The target is a GIY-YIG domain-containing protein from Pseudomonadota.

Target sequence: MDRARRKALTQFYKLALPPMGIYAVRNLANGRMLVDQSTNLTGALNRHRTELKLGSHRNKALMDDWRAHGDAGFVFEVLEKIEERPEPDFDYKAEMTRLLALWHTRVPPGSAASYL

Starting binder sequence: MTERERALRERVERLRERFREYHRRRLDPRGPLEAVEAEIDAARREGDPEAVRIFELAKDIFNLHPAPSPDPEATIEGMDRFFDVLLGKI

Modelled complex:
């Protein structure tokens, strides 16, 4: 991807509204996941990746596994987006909480399947 | 501190200041992006893979907040914390 094309994608990205929902940072070697919510999915994933690259990520187990496997050993992905709703009083926070709870039943915090 | 380490720190500090001015003055992001890309290219030509990694991380830090924010001082404060970590790698 050339420099002009990369700059165009960066500028387009800045103008887009941030998607919200549920995301994962997944270890390809063992399937262990960090599953969490964000009102800015792209920003959250970028922050996780940057903190891991810098060696400053506060999740010790995740940081240790990153040091062992590197960027190539992980997938940063959106699990679910919460679509914009026509209802002016739709409770996005409640919906996000509900979706996260469902994901956490499959990837329980505190378990070997989760970094949380 | 070696002369190479001092020079590298100065190059990183110049990028940090350029990113601060970008946010404070709401400038065009092409300037800061071109500056960090030029440092990556220079580090590659110098055959310095550690410096390449350092400047690629600086680019990642910029891209956490690629648009000027409504609160540029808060953005700069967060960015400066990442730059402190980055400088500690030198």
């Amino acid at each position: 991807m050339d420099r002009a094309r990369r700059k165009a994608l960066t500028q387009f990205y800045k103008l887009a509204l941030p998607p919200m929902g549920i995301y994962a940072v997944r270890n390809l070697a063992n399937g262990r996941m960090l599953v969490d919510q964000s009102t800015n999915l792209t920003g959250a994933l970028n922050r996780h990746r940057t903190e891991l690259k810098l060696g400053s990520h506060r999740n010790k187990a995740l940081m240790d596994d990153w040091r062992a496997h590197g960027d190539a050993g992980f997938v940063f992905e959106v699990l679910e987006k919460i679509e914009e709703r026509p209802e002016p009083d739709f409770d996005y926070k409640a919906e996000m909480t509900r979706l996260l709870a469902l994901w956490h039943t499959r990837v329980p915090p505190g378990s070997a399947a989760s970094y949380l | 501190m070696t002369e190479r380490e001092r020079a590298l720190r100065e190059r990183v500090e110049r990028l940090r200041e350029r990113f601060r001015e970008y946010h404070r003055r709401r400038l065009d992001p092409r300037g800061p992006l071109e500056a960090v890309e030029a440092e990556i290219d220079a580090a590659r030509r110098e055959g310095d893979p550690e410096a390449v990694r350092i400047f690629e991380l600086a680019k990642d830090i910029f891209n956490l907040h690629p648009a000027p924010s409504p609160d540029p001082e808060a953005t700069i404060e967060g960015m400066d914390r990442f730059f402190d970590v980055l400088l500690g790698k030198i």

Nothing here is measured in a lab: every structure and every outcome is a computed prediction.

## Candidate 1: Glu37Gln

Problem: Binder Glu37, in helix 2, has no stable contact with the target. What binding outcome is expected for Glu37Gln relative to the starting design?

Solution: Likely comparable, so the start remains the running best. The pose shifts, but Gln37 also makes no stable contact, which may be why losing the charge matters little.

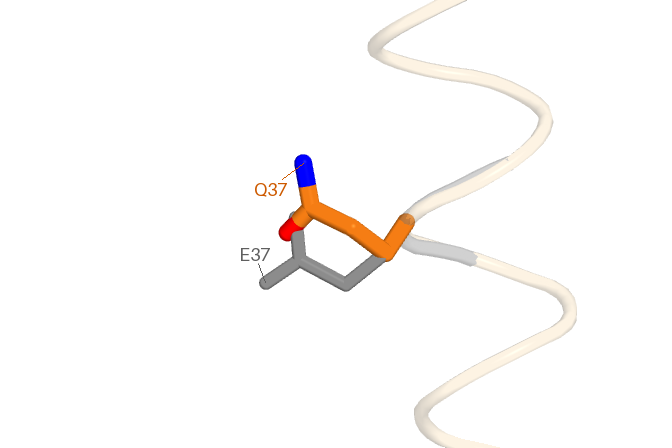
Glu37Gln, with the old binder laid onto the new pose and the old side chain gray, the new orange and target residues blue, though none is near enough to draw here. These views use one predicted model apiece and draw its polar contacts as dashes; only those that persist from model to model count as bonds in the text.

## Candidate 2: Pro66Tyr and Lys89Ser

Problem: Binder Pro66, in a loop, has no lasting target contact. Lys89, in helix 4, rests on target Leu54 and hydrogen-bonds to its backbone. Is Pro66Tyr with Lys89Ser predicted to be an improvement?

Solution: No, a large step backward, and both are dropped. No reliable pose emerges. Losing proline's rigidity or lysine's hold on Leu54 could be responsible.

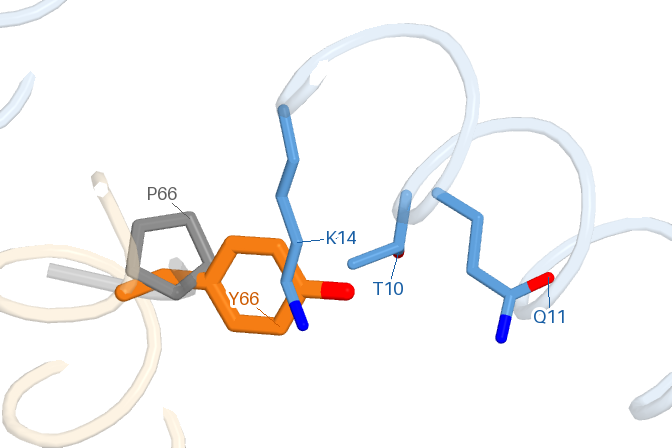
Pro66Tyr laid onto the earlier pose, with target Thr10, Gln11 and Lys14.

## Candidate 3: His65Phe

Problem: Binder loop residue His65 only grazes target Arg47. Suppose His65Phe were introduced: what would happen to binding?

Solution: It would likely improve, and this becomes the running best. The pose shifts, yet Phe65 still only grazes Arg47, so the contacts do not explain the gain.

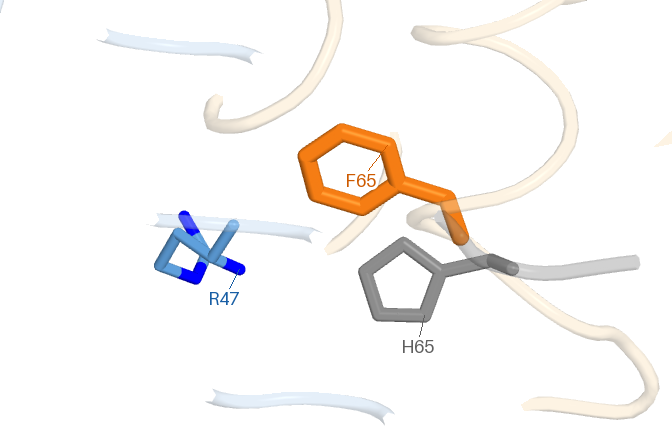
His65Phe beside target Arg47.

## Candidate 4: Val85Phe and Leu86Glu

Problem: In binder helix 4, Val85 lies against target Leu54 and Ser56, and Leu86 against Leu54. How is Val85Phe with Leu86Glu expected to compare with the running best?

Solution: Binding is likely much impaired, and neither is kept. The binder has no dependable placement. Phenylalanine may crowd the site, or glutamate's charge may be unwelcome beside the nonpolar Leu54.

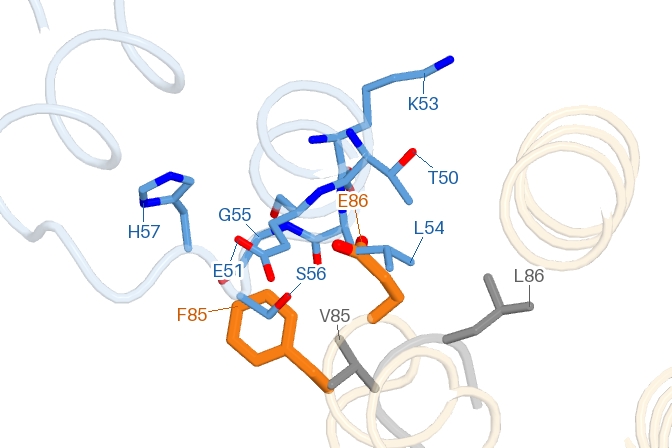
Val85Phe and Leu86Glu laid onto the earlier pose, around target Lys53, Leu54 and Ser56.

## Candidate 5: Phe82Leu and Val85Ala

Problem: Binder Phe82, in helix 4, spans target Arg47, Thr50, Glu51 and Leu54, while Val85 meets target Leu54 and Ser56. Is Phe82Leu with Val85Ala predicted to beat the running best?

Solution: Yes, an improvement, and both carry forward. Leu82 keeps only Leu54, and Ala85 just brushes Leu54 and Ser56. Binder Lys89 gains a hydrogen bond to the backbone of target Lys53, although binder Asp60 loses its salt bridge to that lysine and binder Arg81 nears the like-charged target Arg58. Smaller side chains may let the helix settle better, but neither mutation can be credited alone.

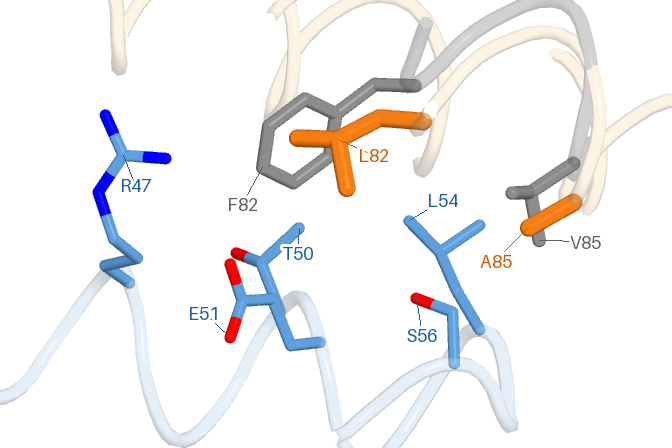
Phe82Leu and Val85Ala with target Arg47, Thr50, Glu51, Leu54 and Ser56.

## Candidate 6: Phe65Lys and Ala85Val

Problem: Binder Phe65 now leans on target Arg47, and Ala85 skims target Leu54 and Ser56. What would Phe65Lys with Ala85Val do to binding?

Solution: It would probably weaken, so the running best stands. Lys65 has no steady contact, while Val85 sits against Leu54 and Ser56 again. At target Lys53, the Asp60 salt bridge returns and the Lys89 hydrogen bond goes. Repulsion between Lys65 and Arg47 is plausible, though valine may contribute.

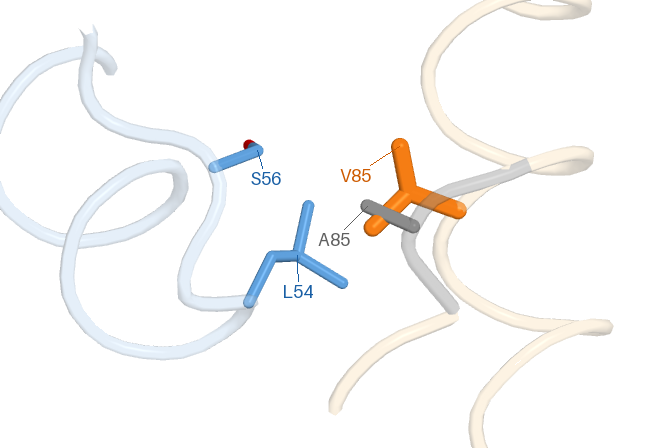
Ala85Val with target Leu54 and Ser56.

## Candidate 7: Leu33Ile

Problem: Binder Leu33, in helix 2, makes no persistent target contact. What is the expected binding outcome of Leu33Ile?

Solution: Likely comparable to the running best, which stays. Ile33 finds no steady partner either, as fits a conservative swap outside the interface.

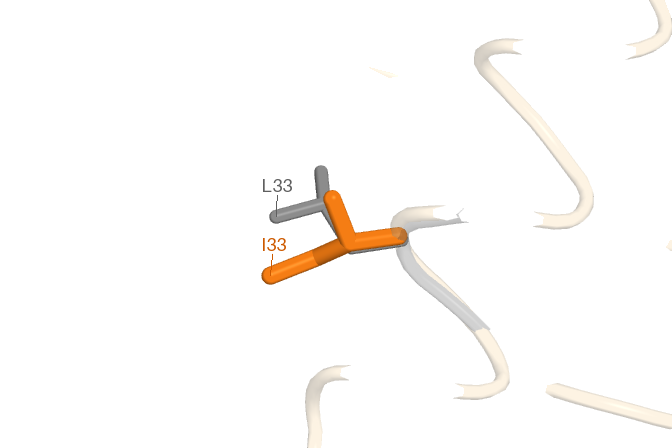
Leu33Ile, with the old binder laid onto the new pose and no target residue near enough to draw.

## Candidate 8: Asp60Gln

Problem: Binder Asp60, in helix 3, now only brushes target Thr50 and Lys53. Would you predict Asp60Gln to improve on the running best?

Solution: No, the prediction is a large step backward, and Asp60 stays. No trustworthy pose forms. A negative charge near Lys53 may matter even without a steady salt bridge.

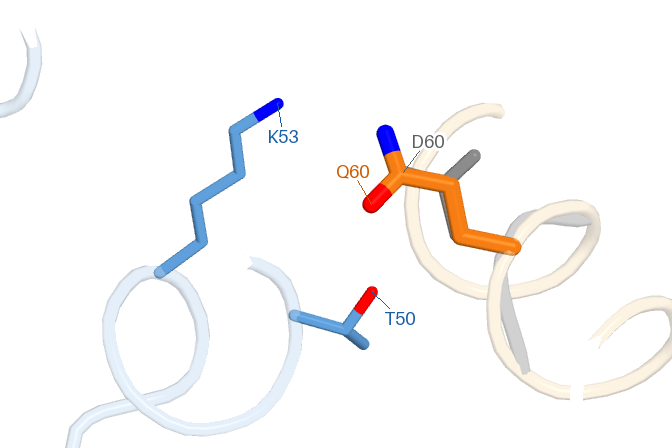
Asp60Gln laid onto the earlier pose, with target Thr50 and Lys53.

## Candidate 9: Ile61Asn and Phe65Leu

Problem: Binder Ile61, in helix 3, presses on target Leu54, and Phe65 on target Arg47. Suppose Ile61Asn and Phe65Leu were introduced: how would binding respond?

Solution: It would probably weaken sharply, and both are discarded. The pose becomes uncertain. Polar asparagine may suit Leu54 poorly, and leucine lacks a flat ring to lay against arginine; either could account for the loss.

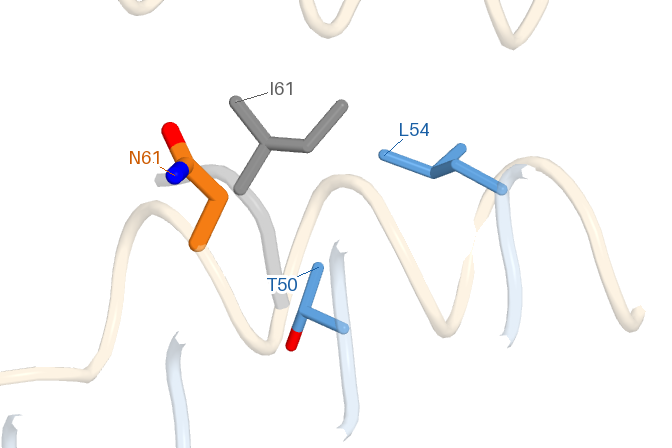
Ile61Asn laid onto the earlier pose, with target Thr50 and Leu54.

## Candidate 10: Leu57Val

Problem: Binder Leu57, in helix 3, nestles against target Lys53 and Leu54. What outcome is expected for Leu57Val?

Solution: Binding is likely much impaired, so Leu57 stays. No convincing pose is found. Valine is still nonpolar, but it is shorter and may not reach both partners.

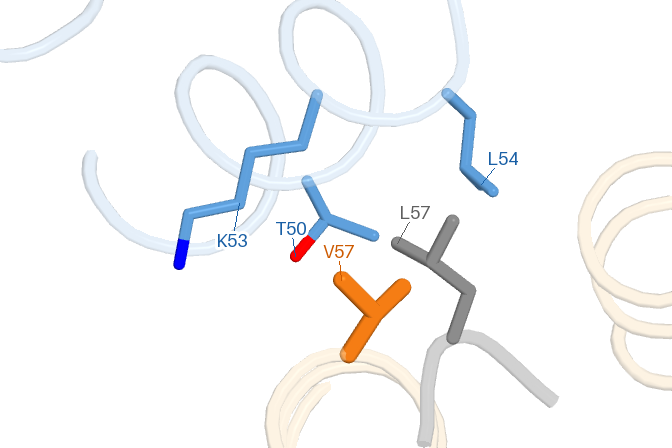
Leu57Val with target Thr50, Lys53 and Leu54.

## Candidate 11: Leu57Ile

Problem: Isoleucine matches the size of binder Leu57, which touches target Lys53 and Leu54. Is Leu57Ile predicted to be an improvement?

Solution: No, a step backward, milder than with valine, and it is not kept. Ile57 holds Leu54 but loses Lys53. Binder Ile61 also leaves Leu54, although Ala85 gains contact there and Asp60 regains its salt bridge. Both valine and isoleucine branch next to the backbone, a shape that may fit poorly here.

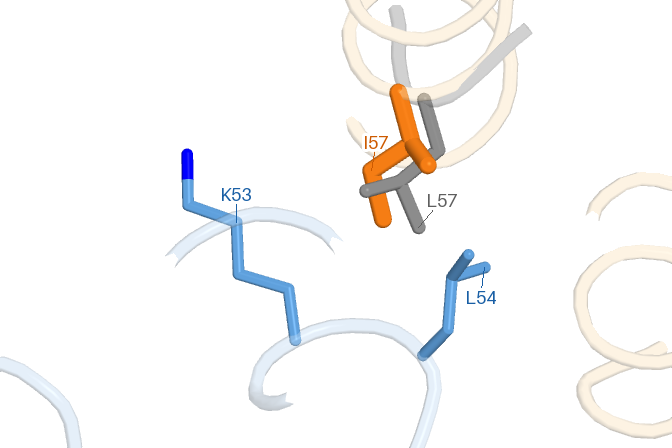
Leu57Ile with target Lys53 and Leu54.

## Candidate 12: Ala85Ile and Lys89Phe

Problem: Binder Ala85 lightly touches target Leu54 and Ser56, while Lys89 lies on Leu54 and hydrogen-bonds to the backbone of target Lys53. What would happen to binding with Ala85Ile and Lys89Phe?

Solution: It would probably weaken greatly, and neither is retained. There is no reliable pose to inspect. Isoleucine adds bulk and phenylalanine cannot form lysine's hydrogen bond, so either may be responsible.

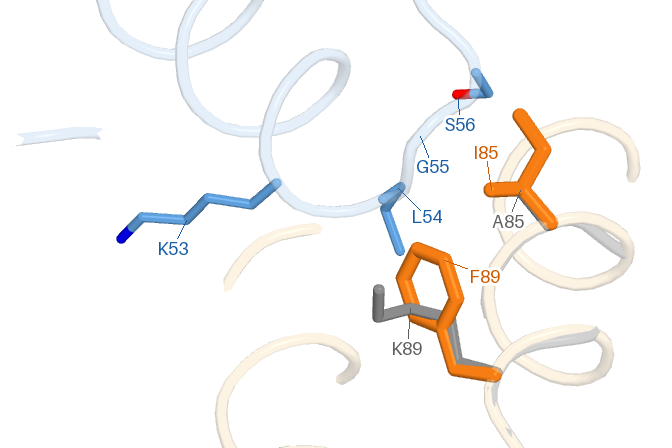
Lys89Phe and Ala85Ile laid onto the earlier pose, with target Lys53 through Ser56.

## Candidate 13: Leu64Ser

Problem: Binder loop residue Leu64 lies across target Asn46, Arg47 and Thr50. How is Leu64Ser expected to bind relative to the running best?

Solution: Likely better, and it becomes the running best. Ser64 stays against Asn46 and Arg47, hydrogen-bonds to Thr50 and the Asn46 backbone, and bonds through its own backbone to Arg47. The backbone of binder Asn63 also bonds to Asn46. Binder Asp60 settles on Thr50 and regains its salt bridge to target Lys53, while Lys89 loses its hydrogen bond. A small hydroxyl side chain seems to satisfy polar groups that leucine merely covers.

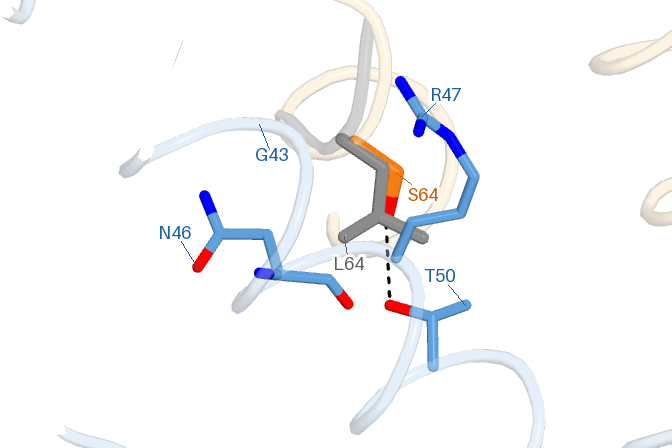
Leu64Ser, with the old binder laid onto the new pose, near target Gly43, Asn46, Arg47 and Thr50.

## Candidate 14: Phe65Ala

Problem: Binder Phe65, next to the new serine, rests on target Arg47. Is Phe65Ala predicted to improve on the running best?

Solution: No, a large step backward, so Phe65 stays. Ala65 makes no lasting contact, and binder Ser64 loses its hydrogen bonds to target Asn46, Arg47 and Thr50. The ring probably both covers Arg47 and holds the loop in position.

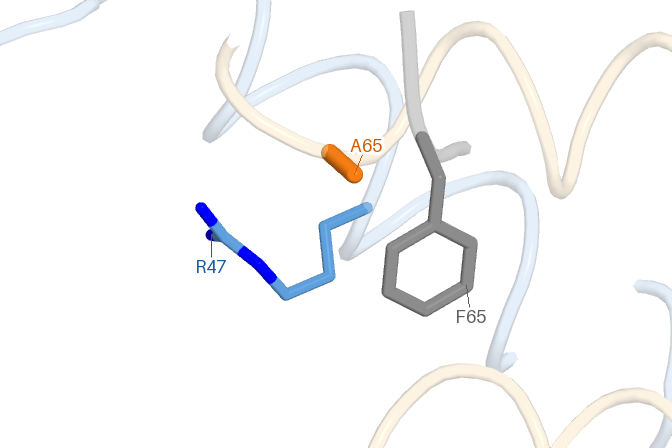
Phe65Ala beside target Arg47.

## Candidate 15: Arg30Tyr and Lys89Val

Problem: Binder Arg30, in helix 2, grazes target Leu9, and Lys89 lies on target Leu54. Suppose Arg30Tyr and Lys89Val were introduced: what would happen to binding?

Solution: Probably little change at all, and neither carries forward. Tyr30 meets target Met1 and Arg6, while Val89 hardly reaches Leu54. Binder Pro29 gains contact with target Lys14, and binder Leu33 and Phe62 with target Tyr13. These additions may offset a looser hold on Leu54, or both changes may matter little.

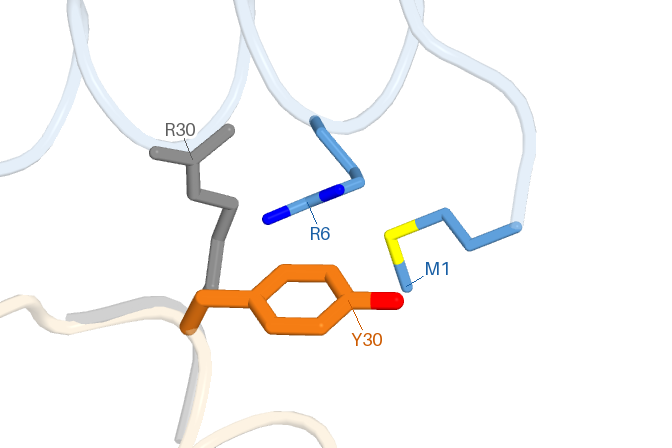
Arg30Tyr, with the old binder laid onto the new pose, near target Met1 and Arg6.

## Candidate 16: Ile61Phe and Ala85Lys

Problem: Binder Ile61 and Ala85 both now sit against target Leu54. What binding outcome is expected for Ile61Phe with Ala85Lys?

Solution: Likely severe impairment, and the running best stands. The binder cannot be placed with confidence. Either larger side chain could crowd Leu54, and lysine also brings charge to a nonpolar patch.

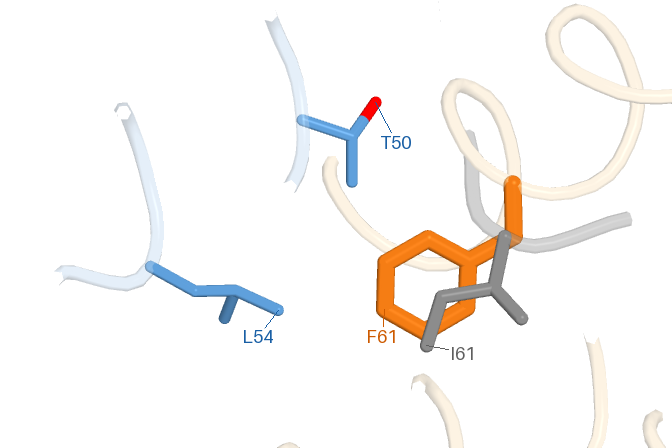
Ile61Phe with target Thr50 and Leu54.

## Candidate 17: Leu57Phe and Lys89Arg

Problem: Binder Leu57 contacts target Lys53 and Leu54, and Lys89 also contacts Leu54. Is Leu57Phe with Lys89Arg predicted to be an improvement?

Solution: No, a step backward, and both are dropped. The new residues keep those contacts, and Arg89 hydrogen-bonds to the Lys53 backbone. Binder Arg81 bonds to the backbone of target Ser56 and touches target Arg58. However, the binder loses the Asp60 salt bridge, Ile61's contact with Leu54 and Ser64's backbone bond to target Arg47. The bulkier pair may tilt it away from more valuable contacts.

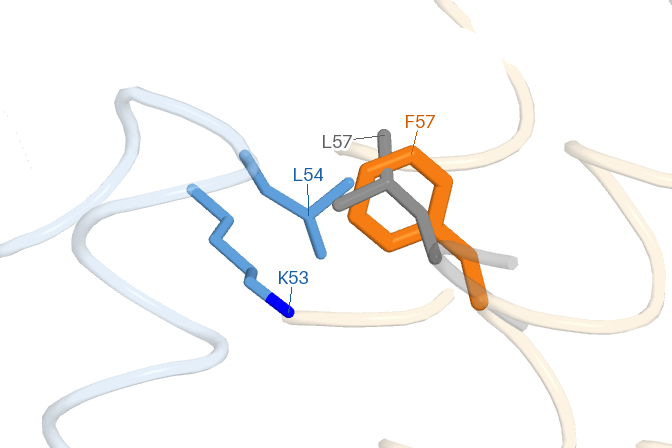
Leu57Phe with target Lys53 and Leu54.

## What the predictions favor

The overall best is candidate 13, which carries Leu64Ser, His65Phe, Phe82Leu and Val85Ala. It is predicted to bind far better than the start, with a confidently modelled interface.

Final binder sequence: MTERERALRERVERLRERFREYHRRRLDPRGPLEAVEAEIDAARREGDPEAVRIFELAKDIFNSFPAPSPDPEATIEGMDRLFDALLGKI

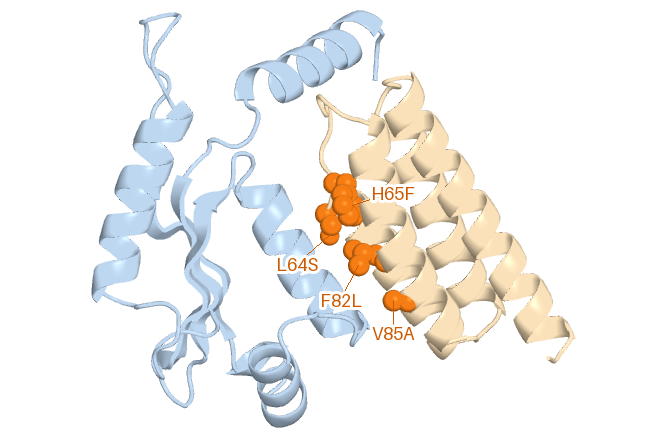
The final complex, with the target pale blue, the binder pale orange and side chains that differ from the start as orange spheres.

The predictions favor a snug nonpolar pocket around target Leu54, formed by binder Leu57, Ile61, Leu82, Ala85, Leu86 and the long side chain of Lys89. At position 57, leucine beats valine and isoleucine. The smaller Leu82 and Ala85 help as a pair. Added bulk or polarity in this pocket looks best avoided, though that evidence comes from paired mutations.

Along the polar part of the target helix, they favor a small hydrogen-bonding serine at binder position 64 for target Asn46, Arg47 and Thr50, and a phenylalanine ring at 65 against Arg47. Position 60 prefers negatively charged aspartate to glutamine near target Lys53. Replacing that aspartate with glutamine or trimming the ring to alanine carries a large predicted cost, while the candidates that alter binder helix 2 bring no clear gain.